Side-chain swaps in a minibinder against a Flavobacterium nuclear transport factor 2 family protein

The target was a nuclear transport factor 2 family protein from Flavobacterium.

Target sequence: MKKQHLLLAFALCGIMAVSCKKTGPNEQSAANLAATDTTATAVPATEKNIAIVKASNEAFVKDDVAGVFKDYGDTFTEYGDTGEAHVYKSKDSLILNHKQWRAAFPDFKCTNEKYYANGDEVVVIADWTGTWRGDLMGQKATGKTLKFKDAEIYTVKNGKITAHSNIMPPKPIAESVGFVWPKAKK

Starting binder sequence: SKKEEARRLFKFLREAQKDPDMSEFLKKKMKKDLKKAEKIDKEGGDIDEIIDILQNLLADYIDEFFGQAR

Co-folded model of the target and the binder:
């Protein structure tokens, strides 16, 4: 049984580069959508869900870790490429994991972001780059660079981000910079 | 070198120790085993024993972190 995919997928999710737009929908508008009727709003729910994911990305650009996770739910599930999952039971565990990967890849960023939404899902298609500069899991950083295109899939329910997955297989990406997945204990 | 590997493992595991989602069992084990490895290191003891302890803790943390999938 191999569970290596969750580590790299979370690193990709937790490090985002976003243009500095300051006029997007805010949380107060999302709170108004919690009214009793889904047909009465002037803004489609999908547009509000995109704005929630964008706001998280914009906080990342400002190095505002609390802002990155502000609209995450009390629990958050990261899905691997074969359907395995990790459930974060607290935002503090999310933040810890994010900081570990950010320290390893301090320049990790995306560009050319395109946002799509349908129902509860927001898809972000972007180009990703990053350099393995900080030691991780006891392994010495190699200074090698990641470069790939990916689709990130977020679930947004009741104004909260509750799940994430992505499409790029994490093992070839990690191996391209010399990271060796730690072996699980029997 | 093995000394550098141990230093990197200590650094990572001390940060991982702060993970509030860890089970109480693993929290207690990590506290005990990190102290044991630190004592051996301070006394100039066997580097292979230190690395074995730290690699075992890393494996336990990875296993628990990813073993919660469902």
């Amino acid at each position: 049984m191999k569970k290596q995919h969750l580590l790299l997928a979370f690193a990709l999710c937790g490090i985002m580069a976003v243009s500095c737009k300051k006029t997007g929908p805010n949380e107060q508008s999302a709170a108004n959508l919690a009214a009793t009727d889904t047909t009465a709003t002037a803004v489609p729910a999908t547009e509000k869900n995109i704005a929630i994911v964008k706001a998280s990305n914009e906080a990342f650009v400002k190095d505002d870790v609390a802002g990155v996770f502000k609209d995450y739910g009390d629990t958050f599930t990261e899905y691997g490429d074969t359907g395995e999952a990790h459930v974060y039971k607290s935002k503090d565990s999310l933040i810890l994991n994010h900081k570990q990967w950010r320290a390893a890849f301090p320049d990790f960023k995306c560009t050319n972001e395109k946002y799509y939404a349908n129902g509860d899902e927001v898809v972000v298609i972007a180009d990703w780059t990053g350099t393995w500069r900080g030691d991780l899991m006891g392994q010495k950083a190699t200074g090698k660079t990641l470069k790939f295109k990916d689709a990130e899939i977020y679930t947004v329910k009741n104004g909260k981000i509750t799940a994430h997955s992505n499409i790029m297989p994490p093992k070839p990406i990690a191996e391209s910079v010399g990271f060796v997945w730690p072996k699980a204990k029997k | 070198s093995k000394k550098e590997e141990a230093r990197r493992l200590f650094k990572f595991l001390r940060e991982a120790q702060k993970d509030p989602d860890m089970s109480e069992f693993l929290k207690k084990k990590m506290k005990k085993d990190l102290k044991k490895a630190e004592k051996i290191d301070k006394e100039g003891g066997d580097i292979d024993e230190i690395i074995d302890i730290l690699q075992n803790l890393l494996a336990d943390y990875i296993d628990e972190f990813f073993g919660q999938a469902r």

All structures and binding effects described here were predicted by computation, and none was measured.

(1) Following F12Y and F65M in the starting binder, predicted binding was enhanced. In helix 1, Y12 packed against target Q100 and M137, as F12 had. In helix 3, M65 kept the packing and backbone hydrogen bond with target H86 but gave up the phenylalanine's contacts with target L7 and Y88. Binder A69 also stopped packing on target A85. These contacts did not explain the gain, and neither swap could be credited alone. Both were carried into the baseline, the best design so far.

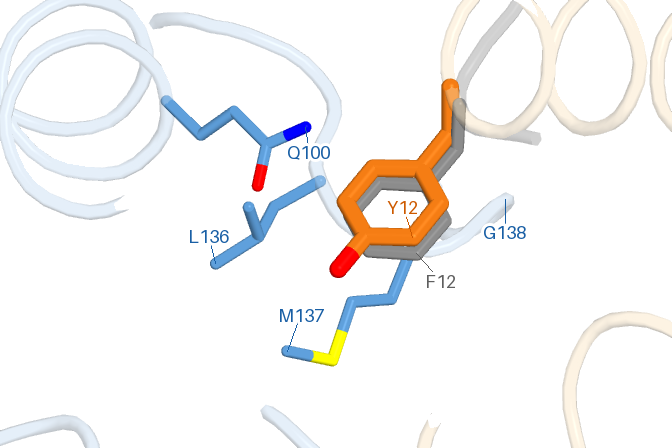
The F12Y swap, with the old side chain in gray, the new one in orange, and target Q100, L136, M137 and G138 in blue. In every panel, a dashed line is a polar contact in that particular model; a bond that most other predictions lack is treated as absent in the text.

(2) When the binder took on R8Y and Y12W, the predicted result was a large loss of binding. R8 had lain against target D135, G138 and K140 and hydrogen-bonded to the G138 backbone, while Y12 had met target Q100 and M137. The variant could not be placed reliably on the target and was dropped. Losing the arginine's hydrogen bond, crowding by the larger tryptophan, or both may have been responsible.

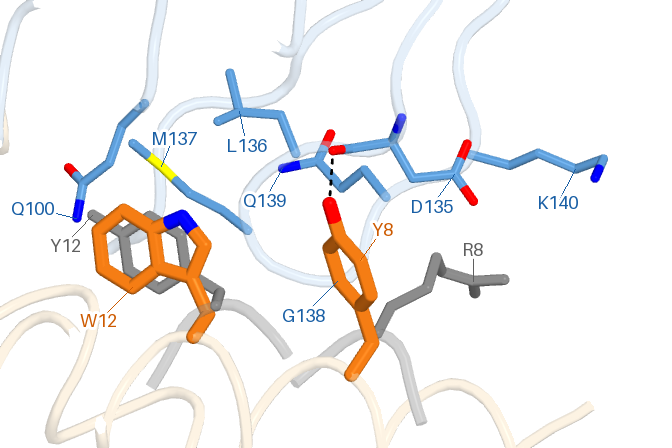
R8Y and Y12W, with target Q100 and the stretch from D135 to K140.

(3) A69T, in the binder's C-terminal tail, had a neutral influence on modelled binding. Neither alanine nor threonine held a lasting contact with the target, so the added hydroxyl and methyl groups apparently had nothing to engage. The baseline kept A69.

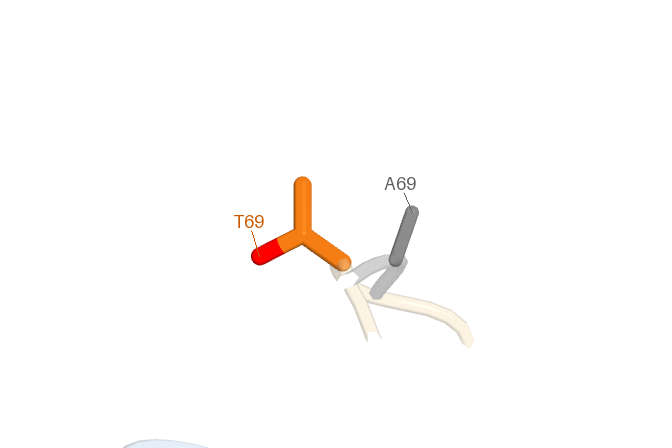
A69T, with no target residue near enough to be drawn.

(4) When Y12R was introduced, predicted binding weakened sharply. The tyrosine had rested on target Q100 and M137, whereas arginine gave no dependable bound arrangement. Since phenylalanine had made the same contacts as tyrosine, this site probably suited an uncharged aromatic ring better than a flexible, positively charged side chain. Y12 was retained.

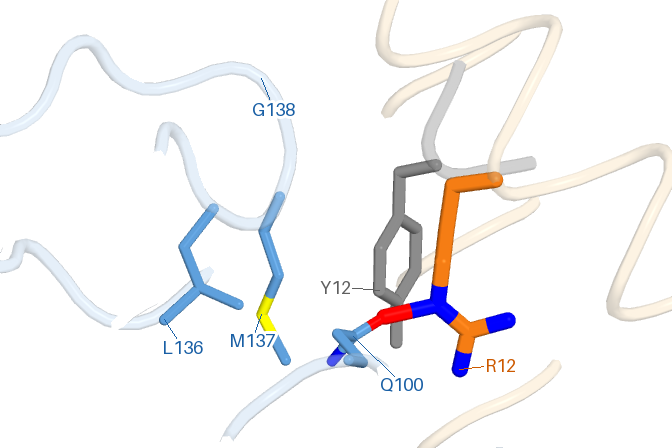
Y12R beside target Q100, L136, M137 and G138.

(5) Following R70W, computed binding was essentially unaltered. The binder's terminal arginine had no stable partner, while tryptophan packed against target W181 and K183. The binder also shifted, and its D21 lost a hydrogen bond to target S93, which may have offset the new packing. The swap was not kept.

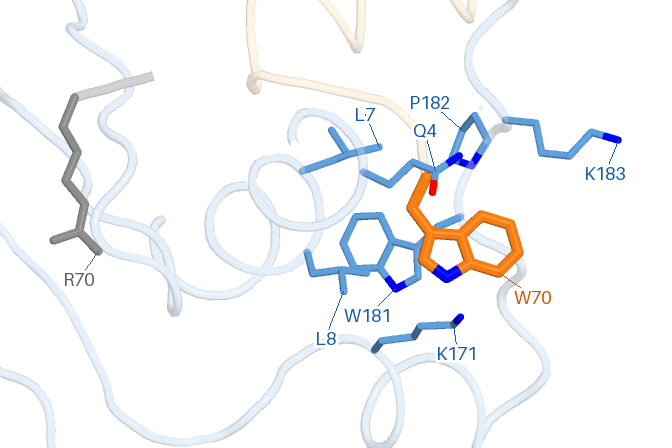
R70W, with the old binder laid onto the new pose, near target W181, P182 and K183.

(6) With I62V in helix 3, the expected result was little change in binding. Isoleucine had contacted target M137, W181 and P182, and the shorter valine still reached M137 and P182. The hydrogen bond from binder D21 to target S93 and the packing of binder A59 on target K185 were also lost. A smaller branched hydrophobic residue seemed sufficient here, but the baseline retained I62.

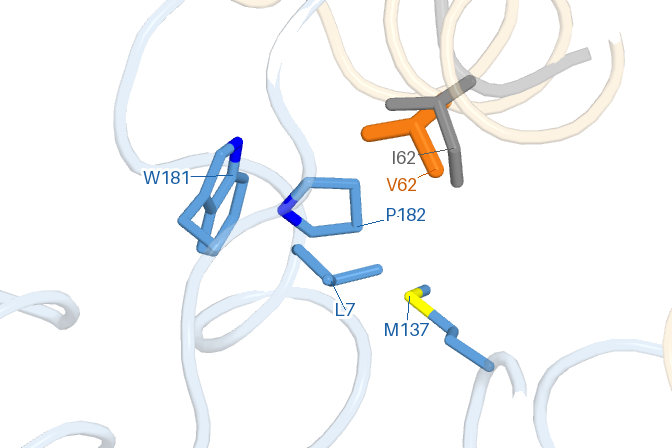
I62V among target L7, M137, W181 and P182.

(7) Q68L and R70Q in the binder's tail together had a neutral influence on predicted binding. Q68 had only grazed target A85, whereas L68 packed against target K3 and E84. Q70 met target K2, where arginine had found no consistent partner. These added contacts apparently contributed little, and neither swap was carried forward.

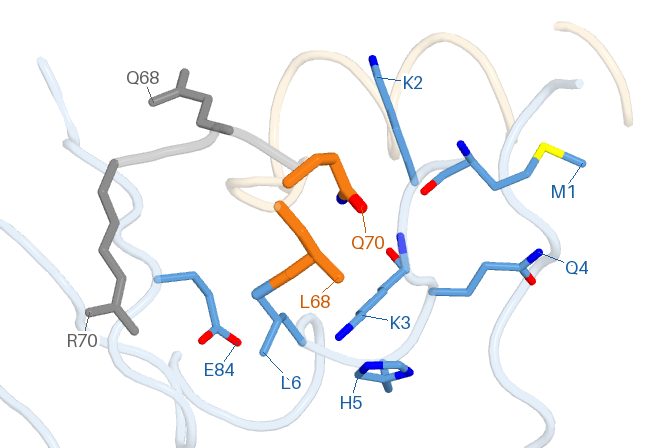
Q68L and R70Q, with the old binder laid onto the new pose, near target K2, K3 and E84.

(8) When A16L and D21W were introduced, modelled binding weakened greatly. A16, in helix 1, had lightly touched target L96 and Q100. D21, in the following loop, had hydrogen-bonded to the backbone of target K89 and S90 and to the S90 and S93 side chains. Tryptophan cannot accept hydrogen bonds as a carboxylate does, which plausibly explained why no reliable complex emerged, although crowding by L16 could not be excluded. Both swaps were discarded.

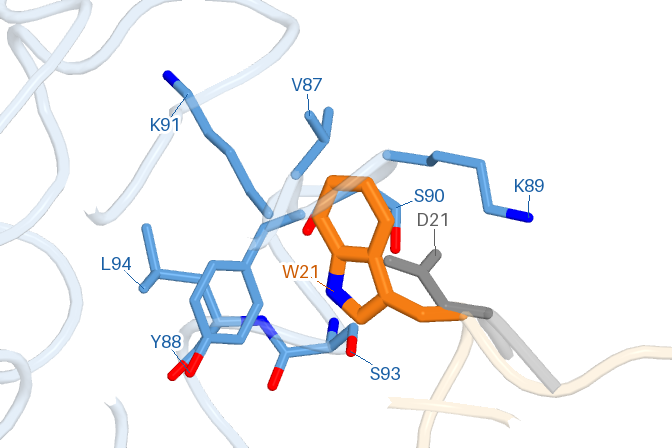
D21W, with the variant laid onto the earlier design's pose, near target Y88, K89, S90 and S93.

(9) Following G67L and R70H, predicted binding was about the same. Just beyond helix 3, G67 had brushed target L7, and leucine instead packed against target H5 and A184. H70 made only marginal contact with target E84. Extra packing from the tail again brought no evident benefit, and the baseline stood.

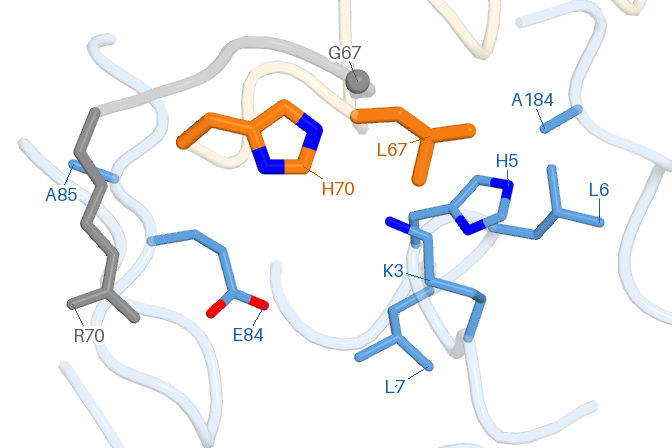
G67L and R70H with target residues including H5, L7, E84 and A184.

(10) When the binder took on F66Y, the result was an improvement in predicted binding. In the baseline, this helix 3 phenylalanine had packed against target F10, N97 and W181. Tyrosine packed against target A11 and M137 and formed hydrogen bonds with target N97 and W101. The binder shifted, and its A69 gained packing on target E84 and A85. The added hydroxyl probably helped by pairing with polar groups while the ring stayed in hydrophobic company. This variant became the baseline.

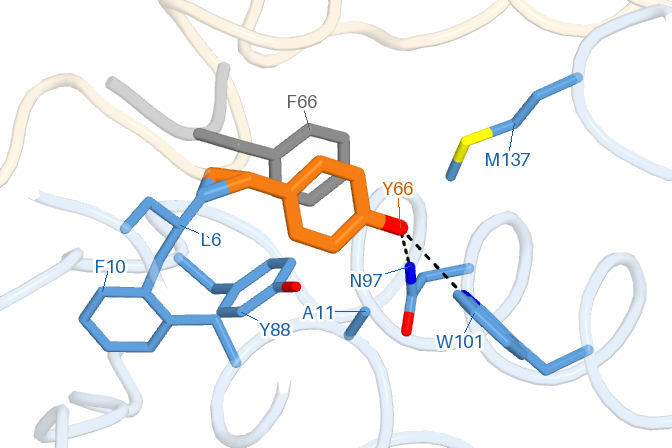
F66Y among target F10, A11, N97, W101 and M137.

(11) Q68M in the tail neither favored nor disfavored computed binding. Methionine replaced a glancing contact with target A85 by packing on target L7 and E84. Meanwhile, binder N56 lost its hydrogen bond to target K185, binder A59 its packing on that lysine, and binder A69 its packing on target E84. Gains and losses may have cancelled, and Q68 was retained.

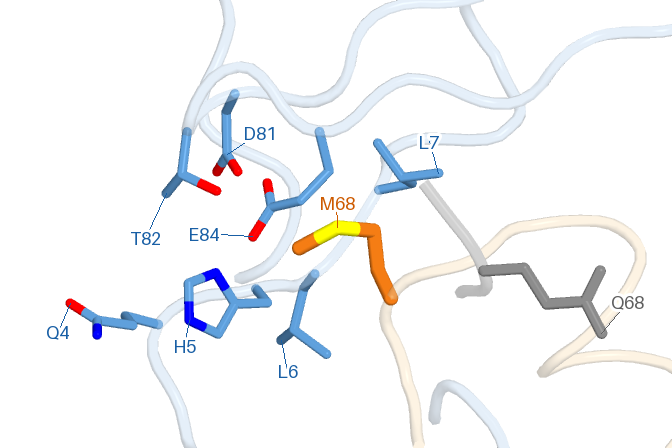
Q68M, with the old binder laid onto the new pose, near target L6, L7 and E84.

(12) When D21E and Q68M were introduced together, predicted binding weakened. E21 kept the hydrogen bonds to target K89 and S90 but lost the one to S93, and its packing moved from target K89 to Y88. M68 scarcely reached target Q4. Binder N56 lost its hydrogen bond to target K185, and binder A69 its packing on target A85. Because Q68M alone had been neutral, D21E was the likelier cause, its extra methylene perhaps fitting the site less well despite the unchanged charge. The variant was dropped.

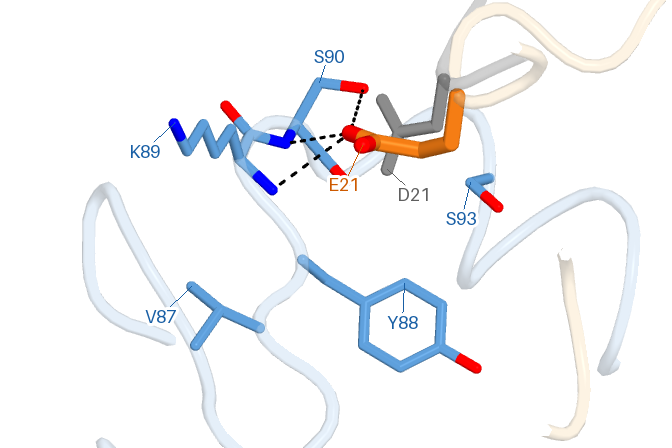
D21E beside target V87, Y88, K89, S90 and S93.

(13) Following N56D and R70E, modelled binding was largely unaltered. In helix 3, N56 had packed against and hydrogen-bonded to target K185, and D56 formed a salt bridge with it instead. E70 gave up the arginine's faint contacts with target H5, L6, L7 and E84, and binder A69 no longer packed on target A85. The salt bridge may have been worth little more than the contacts it replaced. Neither swap was adopted.

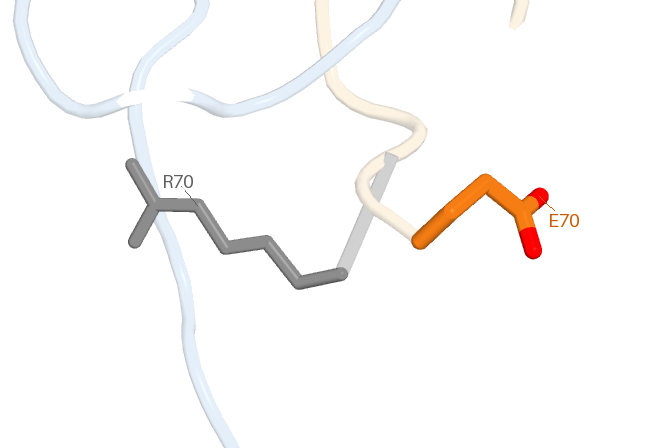
R70E, with the old binder laid onto the new pose and no target residue near enough to be drawn.

(14) When the binder took on R70E alone, the predicted result was no appreciable change in binding. The same faint contacts disappeared, as did the packing of binder A69 on target A85. Tolerance of this charge reversal suggested that the terminal side chain mattered little and that N56D had also been close to neutral. The baseline kept R70.

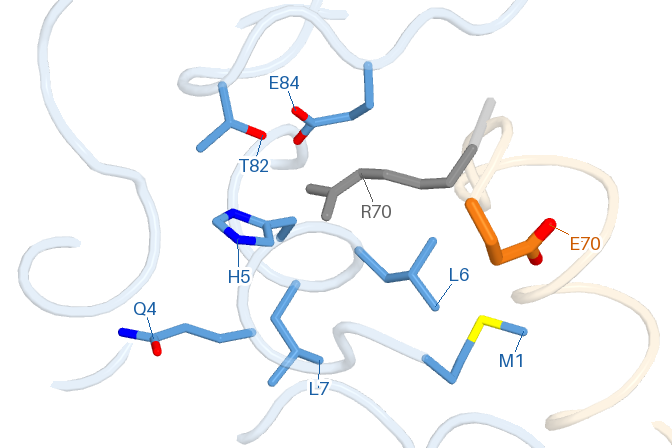
R70E with target residues including H5, L6, L7 and E84.

(15) M65K and Q68M together had a neutral influence on expected binding. K65 preserved the backbone hydrogen bond to target H86, packed on target Y88 and N97 instead of H86, and hydrogen-bonded to the backbone and side chain of target S93. M68 had no persistent contact. As the binder shifted, its A59 moved from target K185 to A184 and its I62 gained target W181, while its D19 lost packing on target S93 and its N56 the hydrogen bond to target K185. The rearrangement appeared to be an even trade and was not kept.

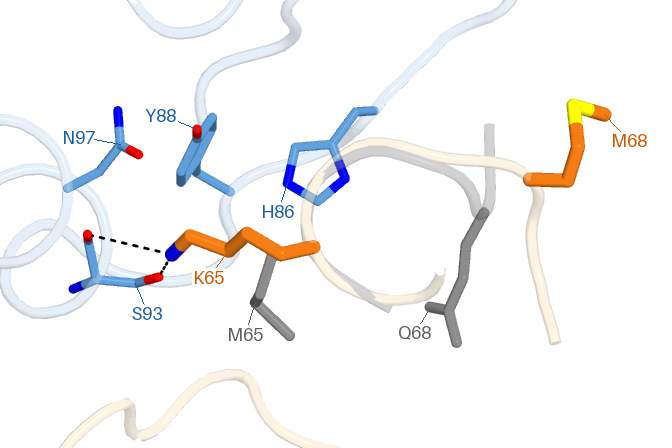
M65K and Q68M with target H86, Y88, S93 and N97.

The best design overall carried F12Y, F65M and F66Y. It had a confidently modelled interface and was predicted to bind far better than the starting binder.

Final binder sequence: SKKEEARRLFKYLREAQKDPDMSEFLKKKMKKDLKKAEKIDKEGGDIDEIIDILQNLLADYIDEMYGQAR

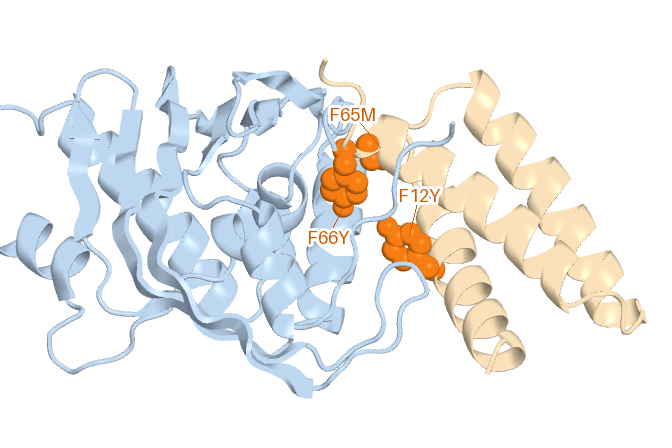
The whole final complex, with the target in pale blue, the binder in pale orange, and side chains that differ from the start as orange spheres.

Against this target, the predictions most clearly favored tyrosine at binder position 66, where it could pack on target A11 and M137 while hydrogen-bonding to N97 and W101. They also favored tyrosine or phenylalanine at binder position 12, against target Q100 and M137, and the short carboxylate of aspartate at binder position 21, against target K89, S90 and S93. Binder position 62 accepted either isoleucine or valine on target M137 and P182. Position 65 of the binder held its backbone hydrogen bond to target H86 with every side chain tried, and carried methionine in the best design. That design also kept binder R8 against the target loop around G138, and an untested salt bridge from binder D60 to target K185.

The predictions argued against arginine at binder position 12 and, less directly, against lengthening D21. The pairs R8Y with Y12W and A16L with D21W were strongly disfavored, though no single swap could be blamed. Swaps in the binder's tail, at positions 67 to 70, brought no predicted gain even when they added contacts.